The target was the lichenan-specific enzyme IIB component of a bacterial phosphotransferase system.

Target sequence: MKILLVCAGGMSTSLVMKKIRAAFGEDEADWSVNADSVENLEQIIDDYDVVLLGPQIGYKKNQLLEMAKEKNKPLDVINSMDYGMGNGINILKQIKKMINK

Starting minibinder: SRRQLRALRRLLRTFERVERELNRRGGASELVLAHLADYIAGLRHFISDFEARGEVDQEQLRELIDVLYLFFAMHGLLDNPELRRAFREARRAQ

Predicted structure:
Amino acid sequence: MKILLVCAGGMSTSLVMKKIRAAFGEDEADWSVNADSVENLEQIIDDYDVVLLGPQIGYKKNQLLEMAKEKNKPLDVINSMDYGMGNGINILKQIKKMINK
Amino acid sequence: SRRQLRALRRLLRTFERVERELNRRGGASELVLAHLADYIAGLRHFISDFEARGEVDQEQLRELIDVLYLFFAMHGLLDNPELRRAFREARRAQ
């Protein structure tokens, strides 16, 4: 699984990515998490399996969801409480639900 | 509207003031400071888009204000009366 986090700034995204990676077990041994800006999303989305928006740009979800659906890429906003607390375990659970439909 | 834009600019200035105070005092976690910087950047981008278009989607504005409010609430930062006034003004202008 290749996971993309989309952000406005990037300062907290590095810390949140560390928390998600720390939650990886043996089942996620070949998974990766990368971050990029919303401006690059359409160009790079094909390189990823699942897309998560930071809550600070969550208001763009409906705008981006149509493009993501056309490309068959799950897209949703990270739960605001989990993001704010850096709860990598819960964010990983959210990611797994998004890909397991 | 101009009233909404003024309220958002006040909110942004208040966020920036809170950020400076937290950095000056120390003691705030790395995660809180990093989130605050990113929420400031997000609000600034929203205001810039509002200024360029001359209008704003009211549901997007409400969602952004609610996300910002939740951040300050979860980290115990709403004890600041200037911040509470700024949020009240931004919500009332909707």

All structures and binding effects described here were computed rather than measured.

## Mutant 1: A37->D/F46->K/Q60->K

Binder A37 grazed target M11, while binder F46 and Q60 lay against target Y59. With these substitutions, the target was predicted to find the binder a far looser partner than the incumbent, the starting design. No reliable complex emerged. Placing charges beside methionine and an aromatic ring may have been costly, though the three effects could not be separated.

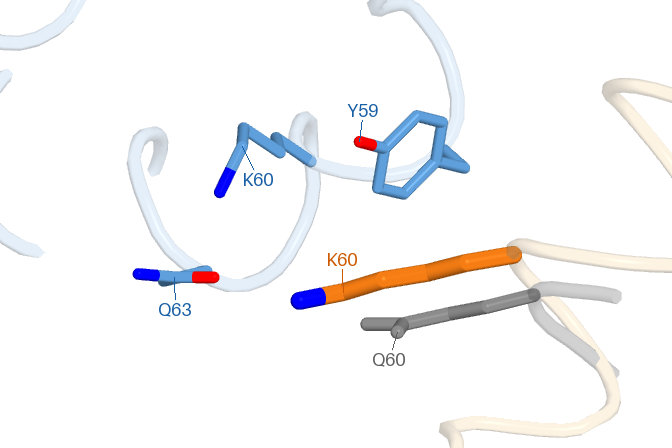
Q60->K overlaid on the earlier pose near target Y59, K60 and Q63, with the old side chain gray, the new one orange and target residues blue. Here and below, any dashes link polar atoms that lie close in one sampled model; the text follows the consensus of the predictions, so the two can differ.

## Mutant 2: M74->Q

Binder M74 packed against target M81 and G84. By the model's reckoning, the variant bound about as well as the incumbent, which stayed. Glutamine kept both contacts, reached M85 and hydrogen-bonded to the M81 backbone, perhaps offsetting the loss of a hydrophobic side chain.

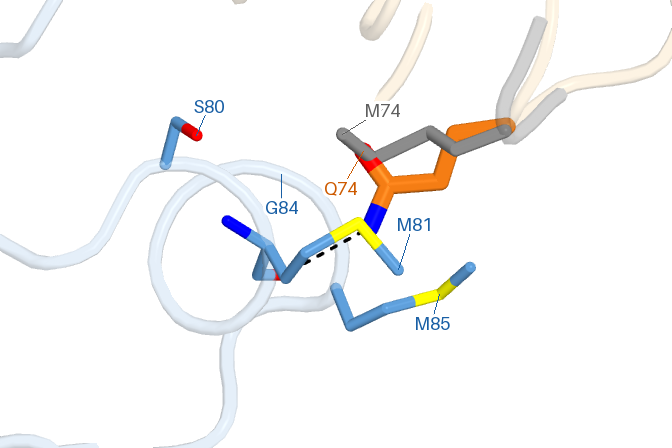
M74->Q beside target S80, M81, G84 and M85.

## Mutant 3: D38->H

Binder D38 touched target G9 and M11 and hydrogen-bonded to S12 and the backbone of G10, M11 and S12. Predicted binding deteriorated sharply, and the substitution was dropped. The model could not place the binder with confidence. A small carboxylate suits a cluster of backbone NH groups, and the bulkier, largely neutral histidine probably could not replace it.

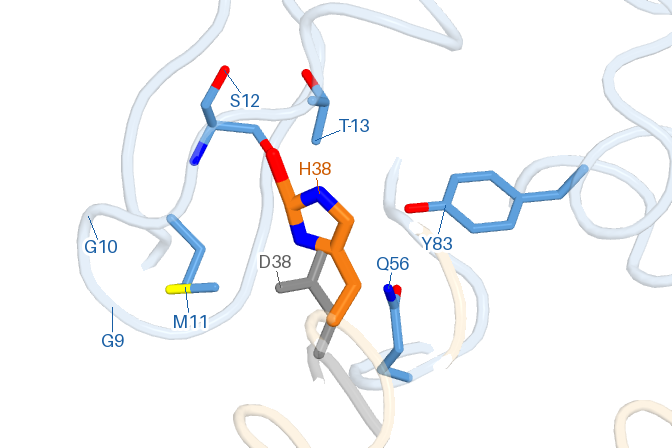
D38->H beside target G9, G10, M11, S12 and T13.

## Mutant 4: H75->Y

Binder H75 hydrogen-bonded to the backbone of target G84. Per the model, tyrosine probably left recognition intact, and the incumbent stood. The new ring kept that bond and packed on G84, suggesting that either polar aromatic could serve. Elsewhere, binder Q60 gained a hydrogen bond to target Q63.

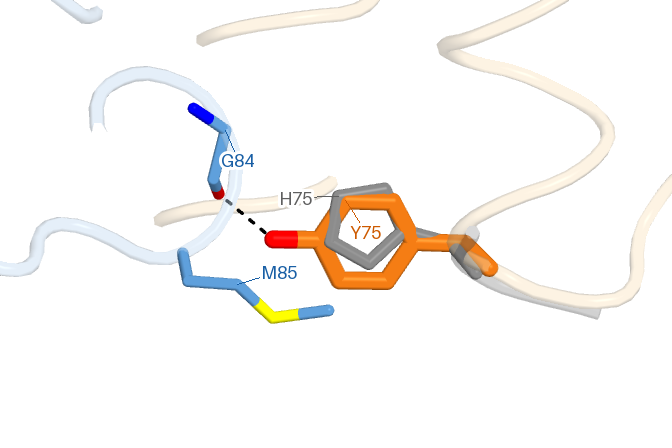
H75->Y beside target G84 and M85.

## Mutant 5: E63->Y

Binder E63 only brushed target G58 and Y59. With tyrosine, predicted affinity stayed about where it was, and the incumbent remained. The ring packed against both residues, but the fuller contact brought no evident benefit.

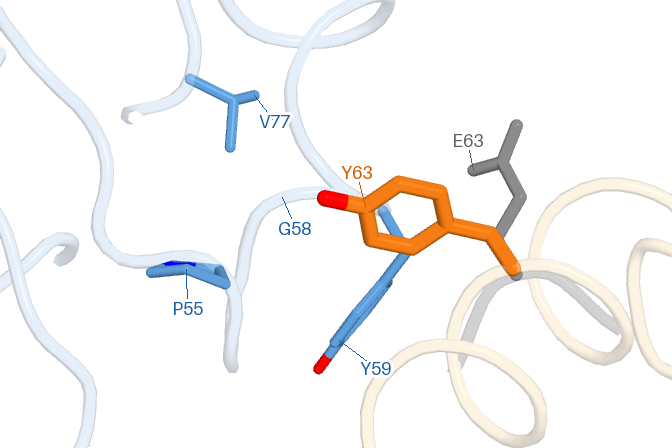
E63->Y beside target P55, G58 and Y59.

## Mutant 6: Q60->N

Binder Q60 rested on target Y59. The target was predicted to find this mutant an essentially unchanged partner, so glutamine stayed. The shorter amide still reached Y59, which probably explained the tolerance.

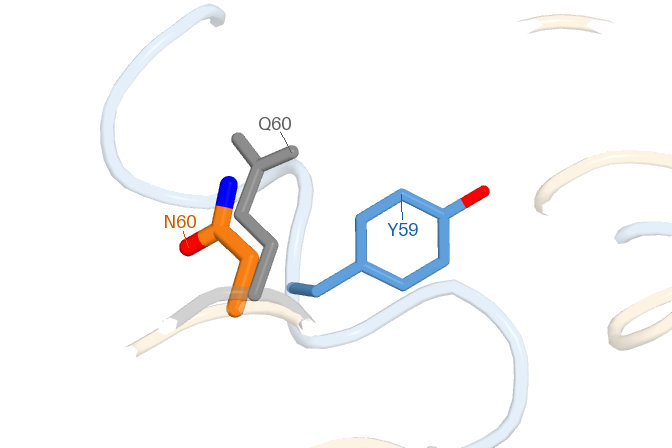
Q60->N beside target Y59.

## Mutant 7: H35->T/G42->E/M74->Q

Binder H35 packed on target S12, Y83 and G84, hydrogen-bonding to S12 and the backbones of the other two. Binder G42 barely reached target A8, and M74 lay against target M81 and G84. By the model's reckoning, this variant was a far stronger binder, and it became the incumbent.

T35 kept only the Y83 contact. E42 packed on target Q56, I57 and Y59 and hydrogen-bonded to Y59, while Q74 lay against S80 and M81 and bonded to S80. Binder D38 and E63 gained packing on target Q56 and Y59 respectively, and binder Q60 bonded to target Q63. The bonds from binder D38 and H75 to the target's G10 and G84 backbones disappeared.

Since M74->Q alone had been neutral, the gain plausibly involved filling the space beside G42, shrinking H35, or both. Neither was tested alone.

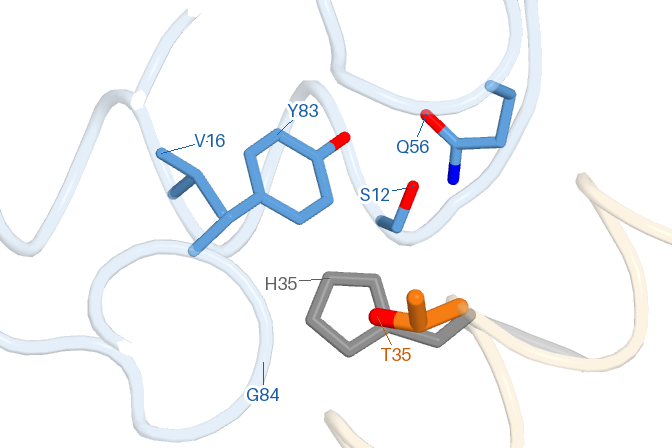
H35->T beside target S12, Q56, Y83 and G84.

## Mutant 8: E30->D/A34->S

Binder E30 packed on target L15, and A34 on target M11 and S12. Computed binding deteriorated steeply against the incumbent, and the pair was discarded. No trustworthy pose remained. Both substitutions put polar atoms nearer hydrophobic target side chains and are less favorable in a helix, so either could have contributed.

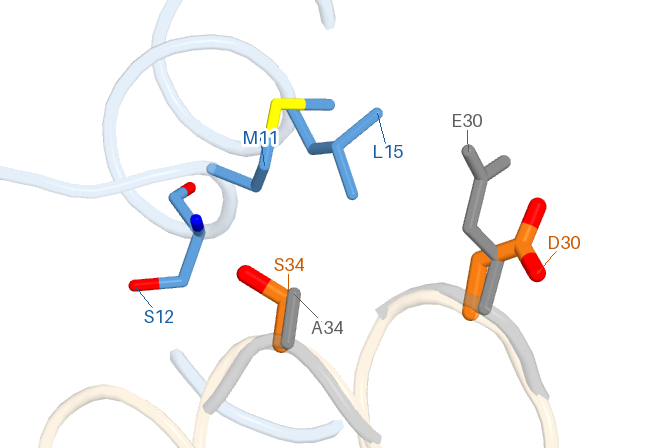
A34->S and E30->D overlaid on the earlier pose near target M11, S12 and L15.

## Mutant 9: A41->K

Binder A41 had no consistent contact with the target. Per the model, lysine probably enhanced recognition, and this mutant became the incumbent. K41 only skimmed target A8 and G9, too little to explain the gain clearly. Its long side chain may have offered an amine to that loop's backbone carbonyls.

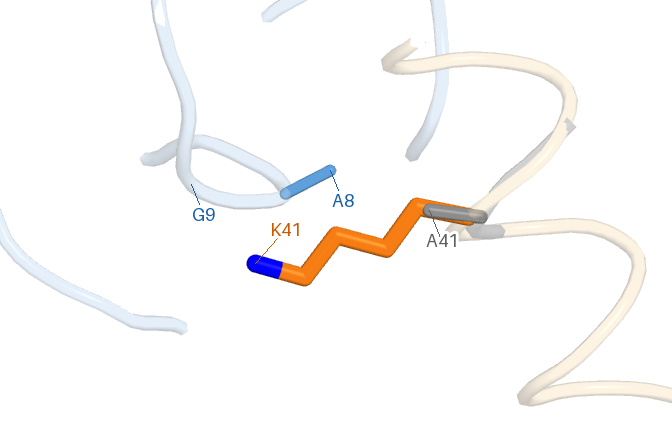
A41->K beside target A8 and G9.

## Mutant 10: E42->P/L64->I

Binder E42 packed on target Q56, I57 and Y59 and hydrogen-bonded to Y59, which binder L64 also touched. With this pair, predicted affinity fell far, and the incumbent stayed. The model found no convincing complex. Proline would remove the glutamate's hydrogen bond and could distort the binder's second helix, making it the likelier cause, although isoleucine was not cleared.

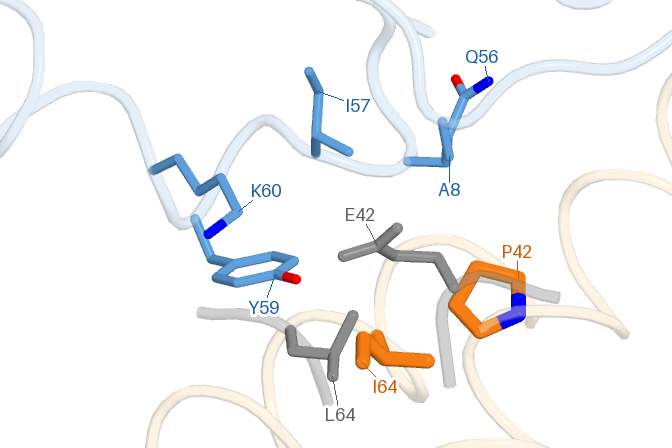
E42->P and L64->I near target Q56, I57 and Y59.

## Mutant 11: A34->M/H45->M

Binder A34 sat against target M11 and S12, while H45 made no lasting contact. The target was predicted to find this mutant a looser partner, and it was set aside. M34 touched the same residues, and M45 still did not engage. Binder E30 lost target L15 and binder E42 lost target Q56, suggesting that bulk at position 34 nudged the helix away.

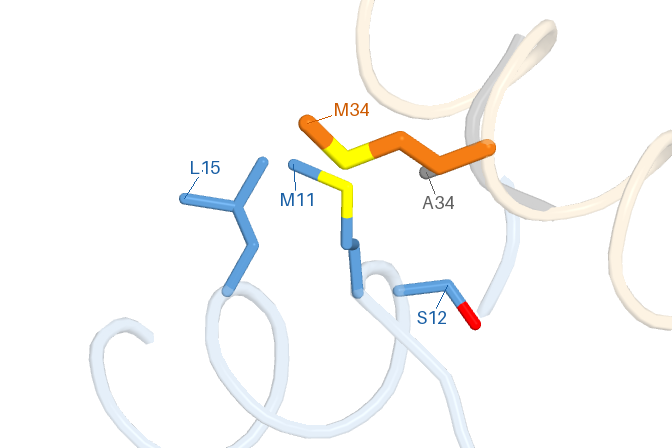
A34->M beside target M11, S12 and L15.

## Mutant 12: E63->F/H75->L

Binder E63 lay against target Y59, and H75 against target G84 and M85. By the model's reckoning, the variant was a much weaker binder than the incumbent, which stood. F63 packed on G58 and Y59, but L75 lost steady contact. Binder L31 also left target V16, and Q74 lost its bond to target S80. Given the earlier tolerance of tyrosine at 63, losing the polar ring at 75 was the more plausible cause, though unproven.

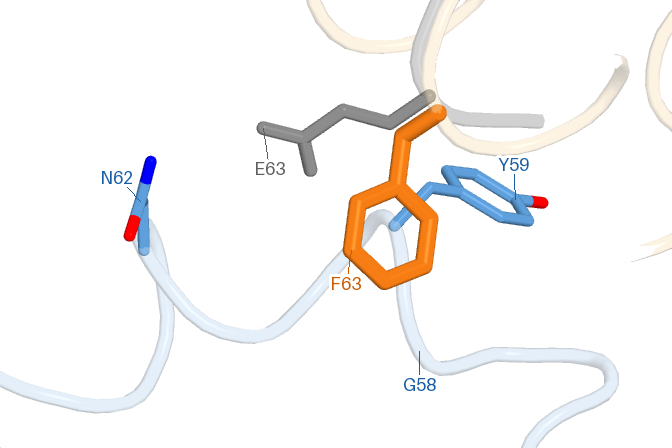
E63->F beside target G58, Y59 and N62.

## Mutant 13: E30->T/E63->Y

Binder E30 packed on target L15, and E63 on target Y59. Modelled binding deteriorated, so neither substitution was kept. T30 hardly reached L15, while Y63 covered G58 and Y59. Binder Q74 gained target G84 and M85, but binder L31 lost target S12, V16 and G84. Because E63->Y had been neutral in the starting design, the shorter side chain at 30 was the likelier problem.

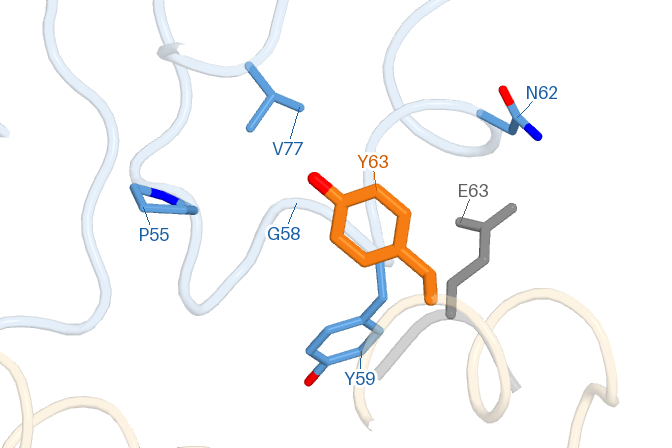
E63->Y beside target P55, G58, Y59 and N62.

## Mutant 14: Q60->D/Q74->G

Binder Q60 touched target Y59 and hydrogen-bonded to target Q63. Binder Q74 packed on target S80 and M81 and bonded to S80. Per the model, the pair probably impaired recognition, leaving the incumbent in place. D60 kept only the Y59 contact, and G74 barely met M81. Both hydrogen bonds were gone, and glycine may also have loosened the third helix.

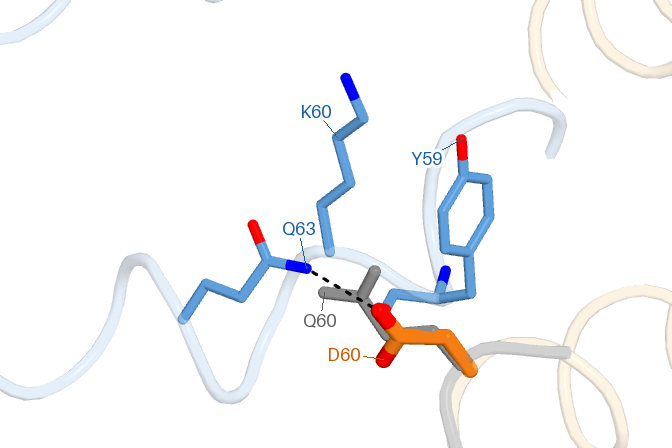
Q60->D beside target Y59, K60 and Q63.

## Mutant 15: E42->A/Q74->R

Binder E42 spanned target Q56, I57 and Y59, and Q74 covered target S80 and M81, with hydrogen bonds to Y59 and S80 respectively. With these substitutions, computed affinity fell, and the incumbent was retained. A42 reached only Q56 and R74 only M81. Binder L31 traded target S12 and V16 for M85, and binder H75 lost target G84. Weakening both hydrogen-bonded sites probably contributed, in unknown proportions.

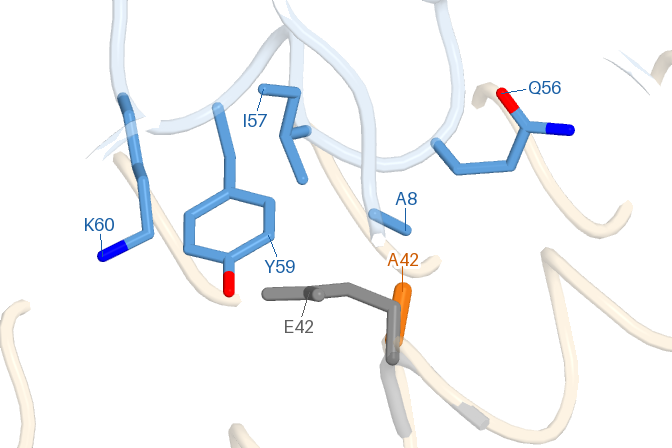
E42->A beside target Q56, I57 and Y59.

## Mutant 16: V67->S/Q94->I

Binder V67 by now only grazed target P55, and Q94, at the binder's end, had no stable contact. The target was predicted to find this mutant a tighter partner, and it became the incumbent. S67 hydrogen-bonded to the P55 backbone, while I94 remained unengaged. A hydroxyl meeting a backbone carbonyl was the likelier source of the gain, though it was not isolated.

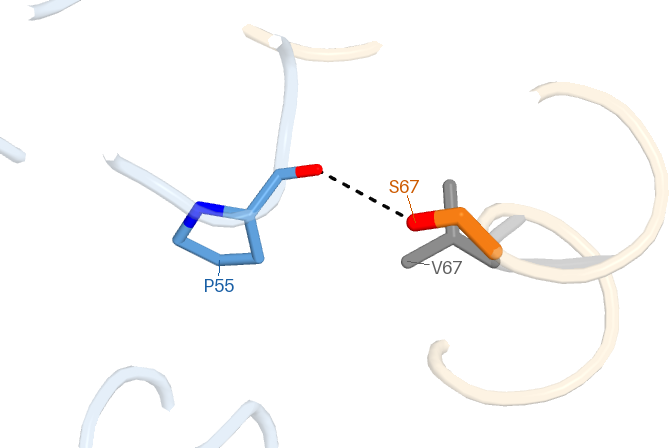
V67->S beside target P55.

## The final design and the target's preferences

Mutant 16 was the best overall, carrying H35->T/A41->K/G42->E/V67->S/M74->Q/Q94->I. It was predicted to bind far better than the start, with a confidently modelled interface.

Final sequence: SRRQLRALRRLLRTFERVERELNRRGGASELVLATLADYIKELRHFISDFEARGEVDQEQLRELIDSLYLFFAQHGLLDNPELRRAFREARRAI

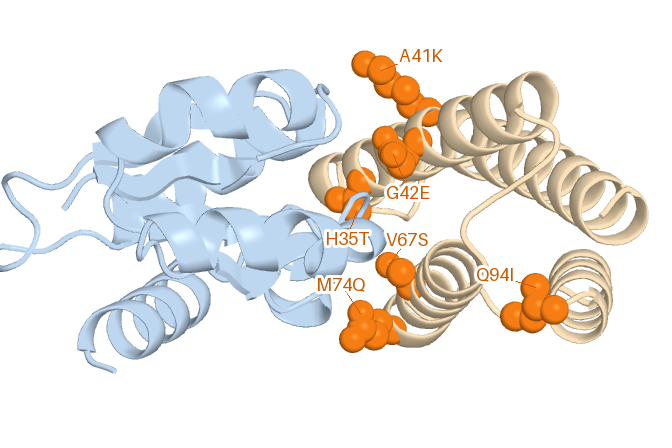
The final complex, with the target pale blue, the binder pale orange and side chains that differ from the start as orange spheres.

The predictions favored aspartate at binder position 38, facing the target's G9 to S12 segment, with K41 nearby, which bonded to the G9 backbone in the final model. Along the same helix, they favored a long side chain at 30 and leucine at 31 against target L15, alanine at 34 against target M11, and, as part of a combination, threonine at 35 against target Y83.

Around target P55 to Y59, the preferred designs combined packing from binder Y39, F46 and L64 with hydrogen bonds from binder E42, Q60 and S67. Near target S80 to M85, they used glutamine at 74 and histidine at 75, where methionine and tyrosine respectively had served equally well in the starting design.

The clearest change to avoid was histidine at 38. Evidence from combined substitutions also argued against shortening 30, enlarging or adding polarity at 34, proline or alanine at 42, glycine or arginine at 74, leucine at 75, and new charges at 37, 46 and 60. Extra aromatic packing at 63 brought no predicted advantage.